The target was the Pseudomonas protease inhibitor Inh, with the sequence: MASSLVLPSRESLAGQWQLSSSSSPARTCVLELAAQPPMLTGDLECATELLGERPSGWEPTPDGLWLFDQQGSGLVHLNRDGAGYSVSRQQGELTLGRKSRD

The starting nanobody (VHH), numbered sequentially rather than by an antibody scheme, was: QVQLVESGGGLVQPGGSLRLSCAASGFTFSKHFMTWVRQAPGKGPEWIATITPNGSIYYADSTKGRFTISRDNAKNTLYLQMTSLKPEDTALYYCARSVVFRAAGEDLDYRGPGTQVTVSS

Here is the predicted structure of the unmutated complex.
């Protein structure tokens, strides 16, 4: 696939995000994406329920964002979708969006 | 124990082709980013290409269009097909496992010892 997509910096993506699934619409997981090292913190129990495996890290690519487990195994790739990320799975659409400033 | 062992390097004339292989063991190969990096004498390491677990492929501008990364998850093997080789492609080529996109140096989890590619008349 030819790509002119720009790789976003980890610093530009760092901060609070919300992970949700269309199959569990009442469940929203607030996560902190750290830039150095690229770690996930926050409600990892909630994220584990939505993902089926416990995430530990993240990494942007030109076309999306990967979540990884503690061993560095890829758990899910979410595609760019506006200001955030999403992917359609058999269990429903998984969405990672920025938490709005209060 | 993670092991990465490269092969397929050698001496080749300008314009020639080589296919590098990297045998992987000790981890779930199919679930990891795999990367080729090269290092010429007296230069820093240079990222060449990455293939992700879902099959997305990214190349450095310097080798785009001439090099092709691929993987065979059934054989736990990573490949780099190189064509139209130039003297400036002379380097030690090594495969690496990394969670950092475009990693070339200290950010690599593991790397192999490398295989030498020399492009010379």
């Amino acid at each position: 696939m030819a790509s002119s997509l720009v790789l976003p910096s980890r610093e530009s993506l760092a901060g609070q995000w919300q992970l949700s699934s269309s199959s569990s619409p009442a469940r929203t997981c607030v996560l902190e994406l750290a830039a150095q090292p690229p770690m996930l913190t926050g409600d990892l129990e909630c994220a584990t329920e939505l993902l089926g495996e416990r995430p530990s890290g993240w990494e942007p690519t030109p076309d999306g964002l990967w979540l990884f487990d503690q061993q560095g195994s890829g758990l899910v790739h979410l595609n760019r979708d506006g200001a955030g990320y999403s992917v359609s799975r058999q269990q429903g659409e998984l969405t990672l969006g920025r938490k709005s400033r209060d | 124990q993670v092991q990465l062992v490269e092969s397929g390097g050698g001496l080749v004339q300008p314009g020639g082709s080589l296919r590098l292989s990297c045998a992987a063991s000790g981890f779930t190969f199919s679930k990891h980013f795999m990367t080729w990096v090269r290092q010429a004498p007296g230069k820093g390491p240079e990222w060449i290409a990455t293939i992700t677990p879902n099959g997305s492929i990214y190349y450095a501008d310097s080798t785009k269009g001439r090099f092709t990364i691929s993987r065979d998850n059934a054989k736990n093997t990573l490949y780099l097909q190189m064509t139209s080789l130039k003297p400036e492609d002379t380097a030690l080529y090594y495969c690496a496992r990394s969670v950092v996109f475009r990693a070339a140096g200290e950010d690599l989890d593991y790397r192999g010892p490398g295989t030498q590619v020399t492009v010379s008349s």

All structures and binding outcomes described here were computational predictions, and none was measured.

The first edit, F29I in CDR1, was predicted to strengthen binding and became the baseline. Neither phenylalanine nor isoleucine made steady contact with the target. Elsewhere, binder His32 gained a hydrogen bond to the backbone of target Gly72, and binder Phe101 gained packing against target Thr61. The smaller side chain may have acted indirectly, by changing how the loops sat.

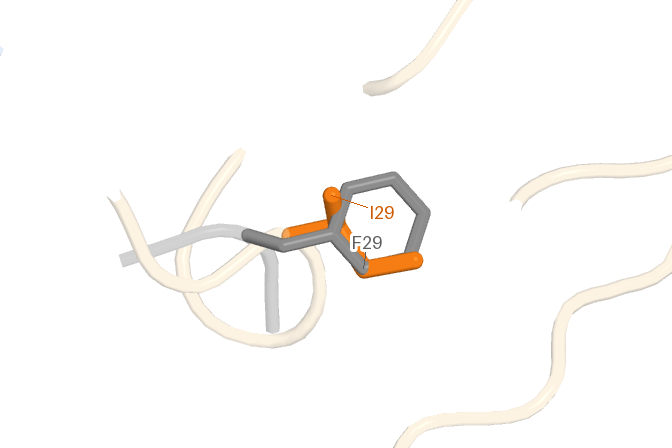
The F29I site, with the old side chain gray and the new one orange; target residues, blue in close-ups, are too distant to be drawn here. The close-ups each come from a single predicted structure, whose polar contacts are dashed; the text counts only contacts that most of the models share.

R97L, at the base of CDR3, gave a large predicted loss and was discarded. Binder Arg97 had donated a hydrogen bond to the backbone of target Gln71, which a leucine side chain cannot do. The variant could not be placed reliably on the target, so the missing bond was only a possible contributor.

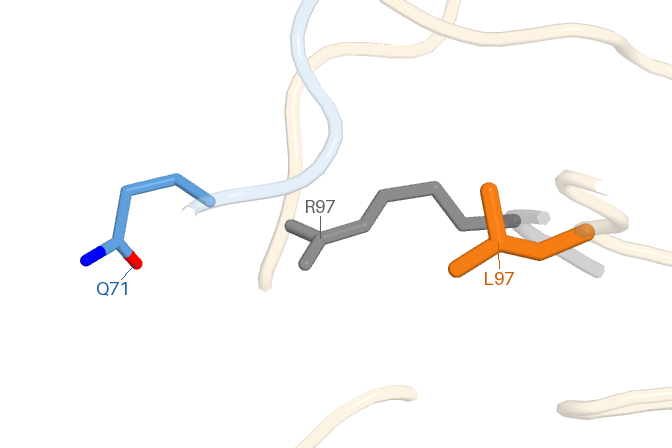
R97L, shown with target Gln71.

N54F in CDR2 was predicted to weaken binding greatly and was not kept. Binder Asn54 had rested against target Trp66, whereas the variant had no dependable binding mode. A phenyl ring may have been too bulky for a site occupied by a small polar amide.

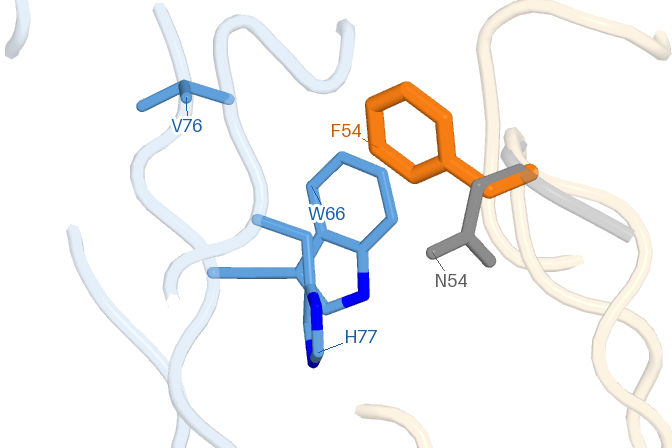
N54F laid onto the baseline pose, with target Trp66, Val76 and His77.

With V99W in CDR3, the nanobody was expected to be a weaker binder, and the baseline stood. Binder Val99 had packed against target Phe68 and Gly72. Tryptophan kept only the Gly72 contact, and binder Phe101 lost its packing against target Thr61. The large indole probably could not settle where the compact valine had.

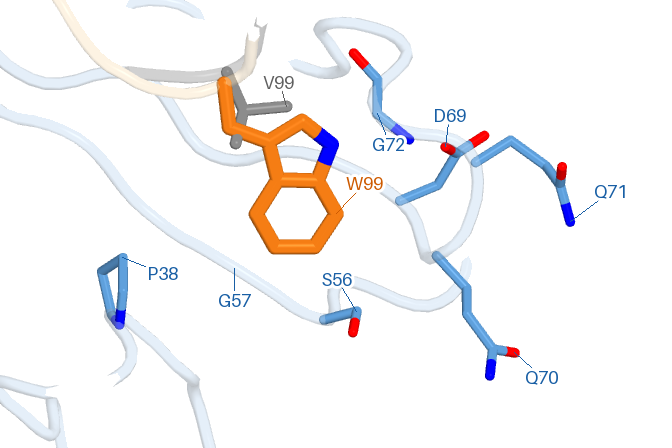
V99W among target residues including Asp69, Gln70, Gln71 and Gly72.

The next step, D109Q near the end of CDR3, produced a predicted gain and was carried forward with F29I. Binder Asp109 had no steady target contact, while glutamine grazed target Gln71 and Gly72. Binder Phe33 also gained packing against target Glu59. Because the glutamine's own contact was so light, the benefit may have come partly from removing a negative charge or adjusting the loop.

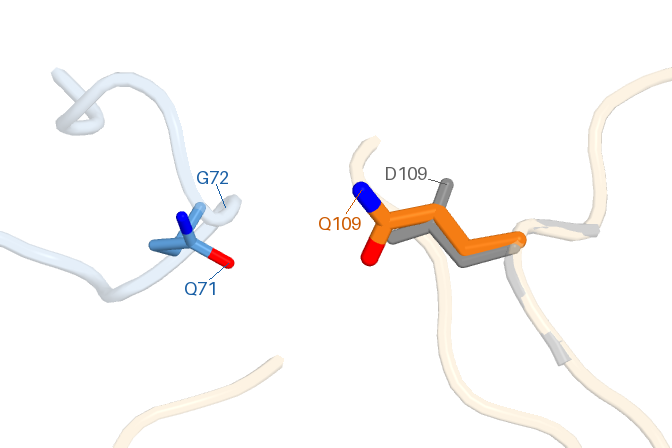
D109Q beside target Gln71 and Gly72.

The T52S variant, altered in CDR2, was predicted to bind more weakly and was set aside. Both threonine and serine lay against target Trp66, so the contacts alone did not explain the loss. Serine retains the hydroxyl but lacks the methyl group, which may have provided a closer fit to the indole.

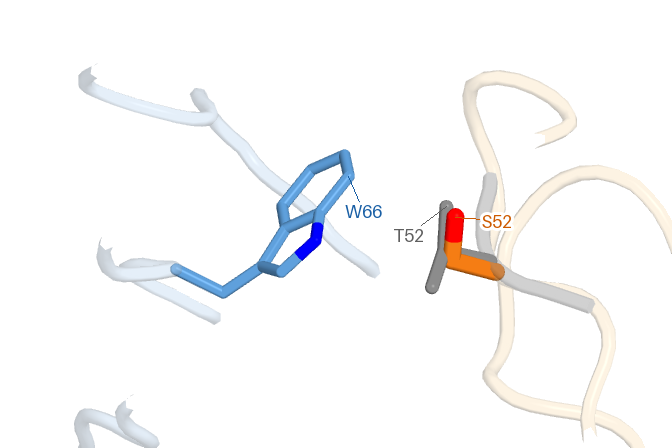
T52S next to target Trp66.

F33Y in CDR1 led to a large predicted loss and was dropped. Binder Phe33 had packed against target Glu59, Trp66 and Phe68, but no reliable complex emerged with tyrosine. The only chemical addition was a hydroxyl at the ring tip, suggesting that this largely aromatic site lacked either the room or a hydrogen-bonding partner for it.

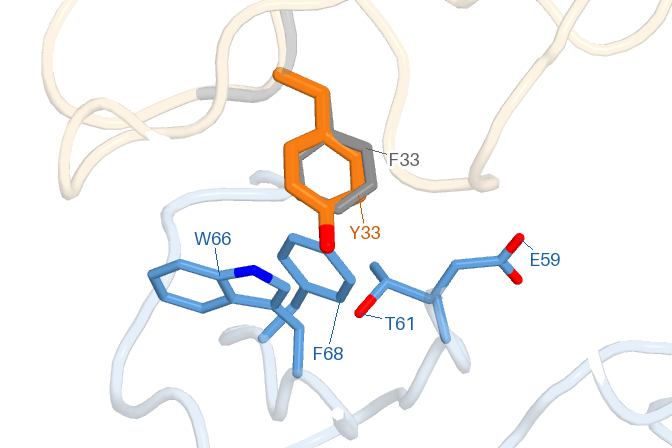
F33Y superimposed on the baseline pose, with target Glu59, Thr61, Trp66 and Phe68.

R97A in CDR3 was predicted to weaken binding, and arginine was retained. Alanine gave up the hydrogen bond to the target Gln71 backbone and made no steady contact, while binder Phe101 lost its packing against target Thr61. Binder Gln109 now bonded to the Gln71 backbone and binder Lys31 leaned on target Ser73, but these changes apparently did not compensate.

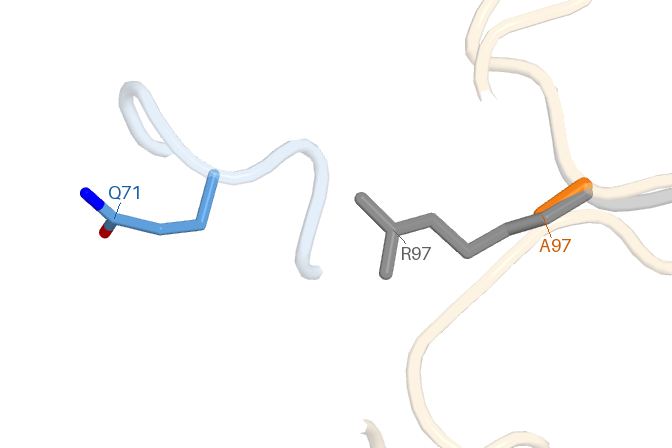
R97A, shown with target Gln71.

K31R in CDR1 left predicted binding essentially unchanged and was not adopted. Both residues made a main-chain hydrogen bond to the backbone of target Gly74. Arginine added a salt bridge with target Glu53 and packing against target Ser73. Such surface contacts may have barely repaid the cost of desolvating and ordering a long charged side chain.

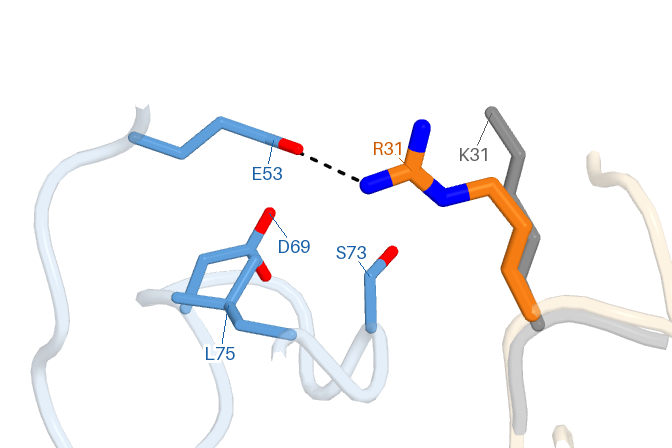
K31R with target Glu53, Asp69, Ser73 and Leu75.

After T52I in CDR2, the nanobody was expected to be a much weaker binder, so threonine stayed. Isoleucine still packed against target Trp66, and the contacts gave no clear cause. Together with the serine result, this suggested that the site favored both the size and the hydroxyl of threonine, with a larger, wholly nonpolar replacement the more costly.

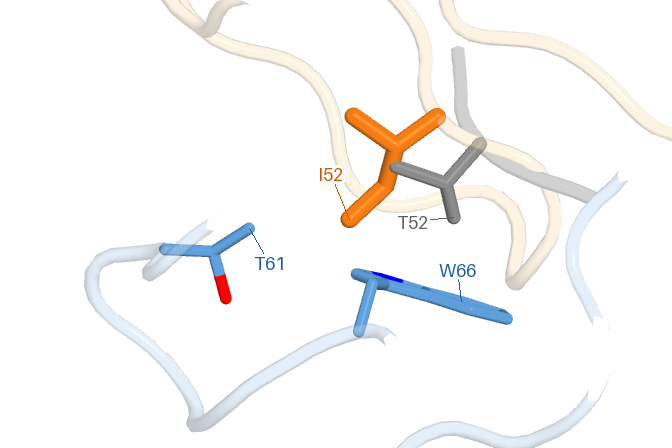
T52I near target Thr61 and Trp66.

R97S in CDR3 brought a predicted loss and was rejected. Serine had no steady target contact in place of the arginine's bond to target Gln71. Packing was also lost between binder His32 and target Ser73, and between binder Phe101 and target Thr61. Binder Asn54, Ser56 and Gln109 gained hydrogen bonds to target His77, Asp63 and the Gln71 backbone, respectively, without offsetting the loss. Since leucine, alanine and serine all fell short, Arg97 probably helped position CDR3 as well as reaching the target.

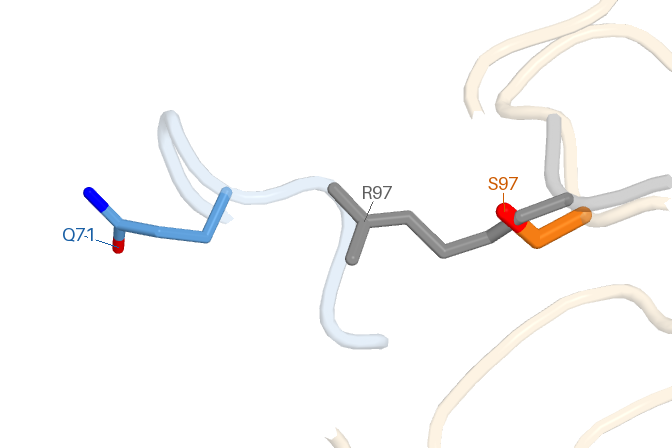
R97S, shown with target Gln71.

N54F was then tried on the baseline that now included D109Q, and was again predicted to bind far more weakly. As before, binder Asn54 had packed against target Trp66 and the variant could not be positioned with confidence. The edit was discarded, and the repeat suggested a local problem in CDR2 that did not depend on binder position 109.

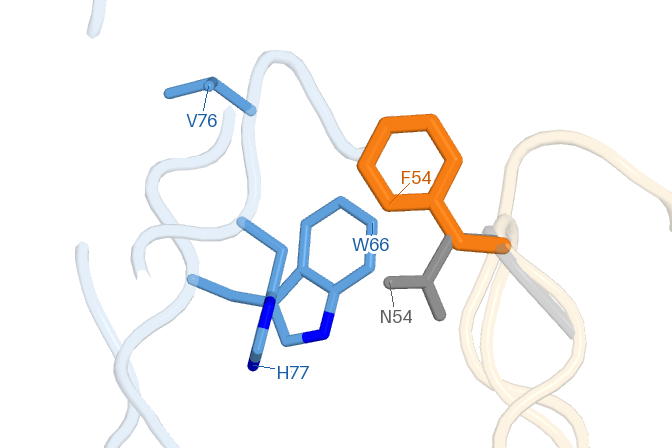
N54F overlaid on the baseline pose, beside target Trp66, Val76 and His77.

V99T in CDR3 was predicted to strengthen binding and joined F29I/D109Q in the baseline. Threonine packed against target Phe68 and Gly72 just as valine had, so no new contact accounted for the gain. Unlike tryptophan, it preserved the small branched shape, and its hydroxyl may have better suited the polar backbone around Gly72.

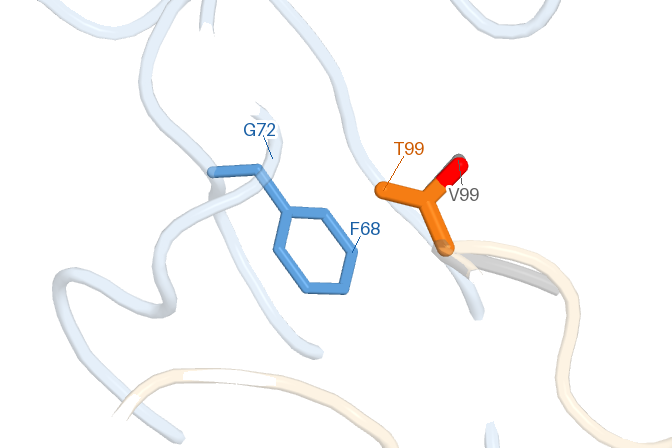
V99T with target Phe68 and Gly72.

F33H in CDR1 was expected to make a far weaker binder and was not retained. The phenylalanine had contacted target Glu59, Trp66 and Phe68, whereas the histidine variant yielded no trustworthy placement. As with tyrosine, an aromatic ring was not enough, and added polarity seemed the likelier shared problem.

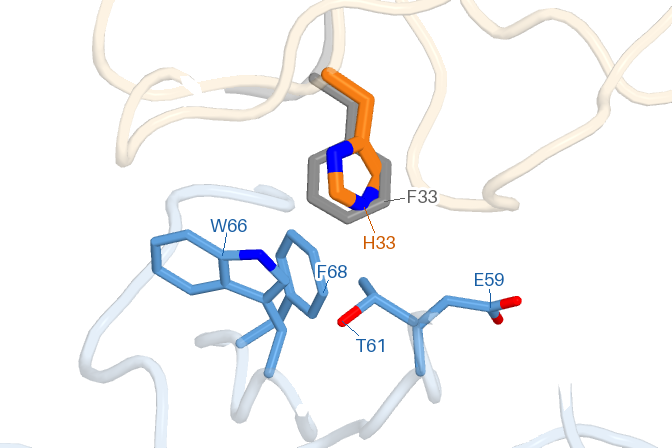
F33H with target Glu59, Thr61, Trp66 and Phe68.

At the same position, F33M made no appreciable difference to predicted binding, and the baseline kept phenylalanine. Methionine only brushed target Trp66 and Phe68 and no longer packed against target Glu59. That it was tolerated where tyrosine and histidine were not implied that nonpolar character mattered more than aromaticity.

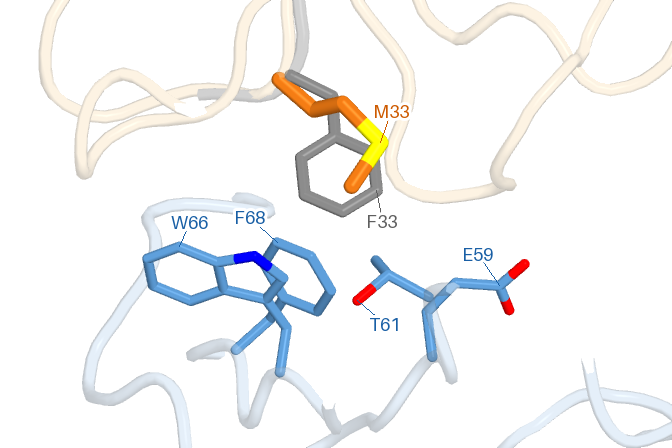
F33M with target Glu59, Thr61, Trp66 and Phe68.

The F101L variant, altered in CDR3, was predicted to bind much more tightly and became the baseline. Leucine preserved the packing against target Leu7, Glu59 and Thr61, along with the main-chain hydrogen bond to Glu59. It gave up the contact with target Pro62, while neighboring binder Arg102 gained packing against Leu7. The smaller aliphatic side chain may have let the loop seat more comfortably, although these modest contact changes did not fully explain so large a gain.

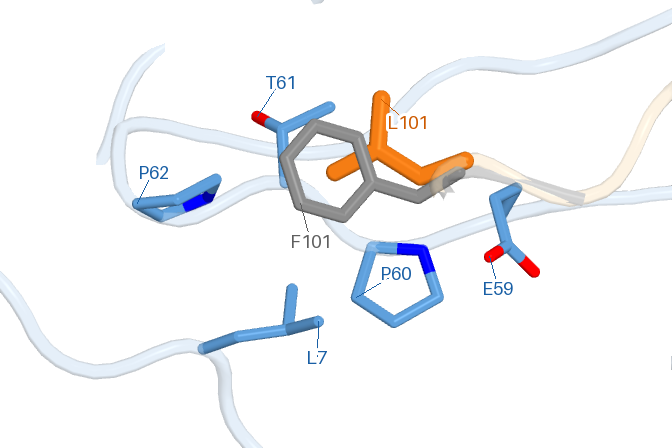
F101L among target Leu7, Glu59, Pro60, Thr61 and Pro62.

S56R in CDR2 was predicted to be roughly neutral and was not carried forward. Binder Ser56 had made only glancing contact with target Asp63. Arginine packed against that residue, formed a salt bridge with it and hydrogen-bonded to target His77 and Asn79. Binder Tyr58 also gained packing against Asp63, but binder Leu101 lost its packing against target Leu7. That loss, or the cost of desolvating the charges, may have cancelled the new interactions.

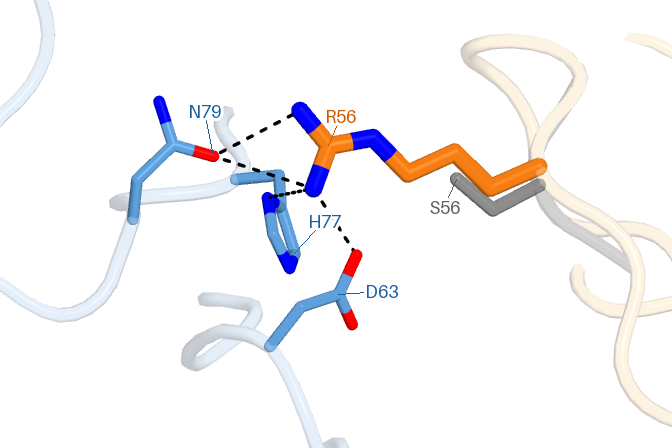
S56R with target Asp63, His77 and Asn79.

P53W in CDR2 resulted in a large predicted loss and was discarded. Binder Pro53 had sat against target Trp66, and the tryptophan variant had no well-defined bound arrangement. Proline rings pack well on aromatic faces and restrain the backbone, so the edit may have both loosened the loop and crowded the site.

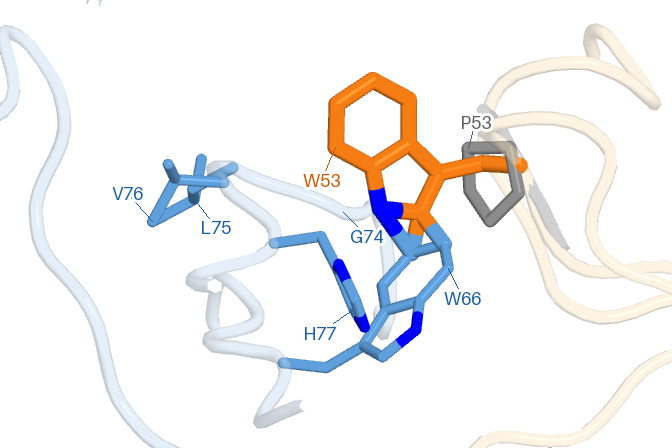
P53W laid onto the baseline pose, with target Trp66, Gly74, Leu75, Val76 and His77.

The best design overall carried F29I/V99T/F101L/D109Q, had a confidently modelled interface and was predicted to bind far more tightly than the starting nanobody. Its sequence was: QVQLVESGGGLVQPGGSLRLSCAASGFTISKHFMTWVRQAPGKGPEWIATITPNGSIYYADSTKGRFTISRDNAKNTLYLQMTSLKPEDTALYYCARSTVLRAAGEDLQYRGPGTQVTVSS

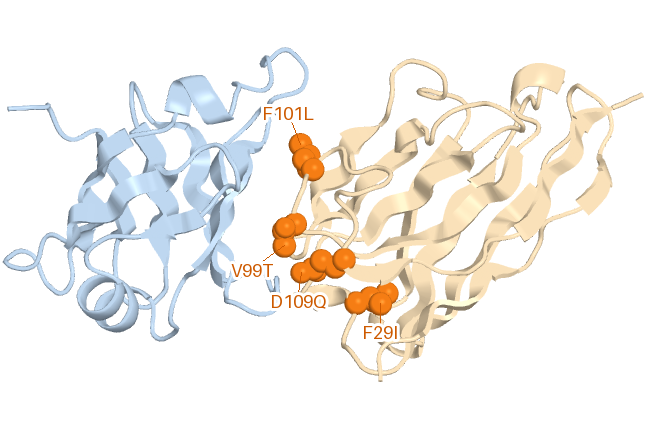
The whole final complex, with the target pale blue, the binder pale orange and the side chains that differ from the start shown as orange spheres.

Overall, the predictions favored closely fitting side chains around target Trp66 and Phe68. Binder position 33 called for a nonpolar residue, either phenylalanine or methionine, and binder Thr52, Pro53 and Asn54 supplied compact packing against Trp66. In CDR3, threonine was preferred at position 99 against target Phe68 and Gly72, and leucine at position 101 against target Leu7, Glu59 and Thr61. Binder Tyr58, which was never varied, packed against target Thr61 and Pro62 and hydrogen-bonded to target Asp63.

Along the target loop from Gln71 to Gly74, the modelled interface relied on hydrogen bonds from binder Arg97, His32 and the main chain of position 31, where lysine and arginine served about equally. Isoleucine at binder position 29 and glutamine at 109 were favored despite little or no direct contact. The predictions argued against bulky aromatics at binder positions 53, 54 and 99, polar rings at 33, serine or isoleucine at 52, and every tested replacement of Arg97. Extra salt bridges from positions 31 and 56 offered no predicted advantage.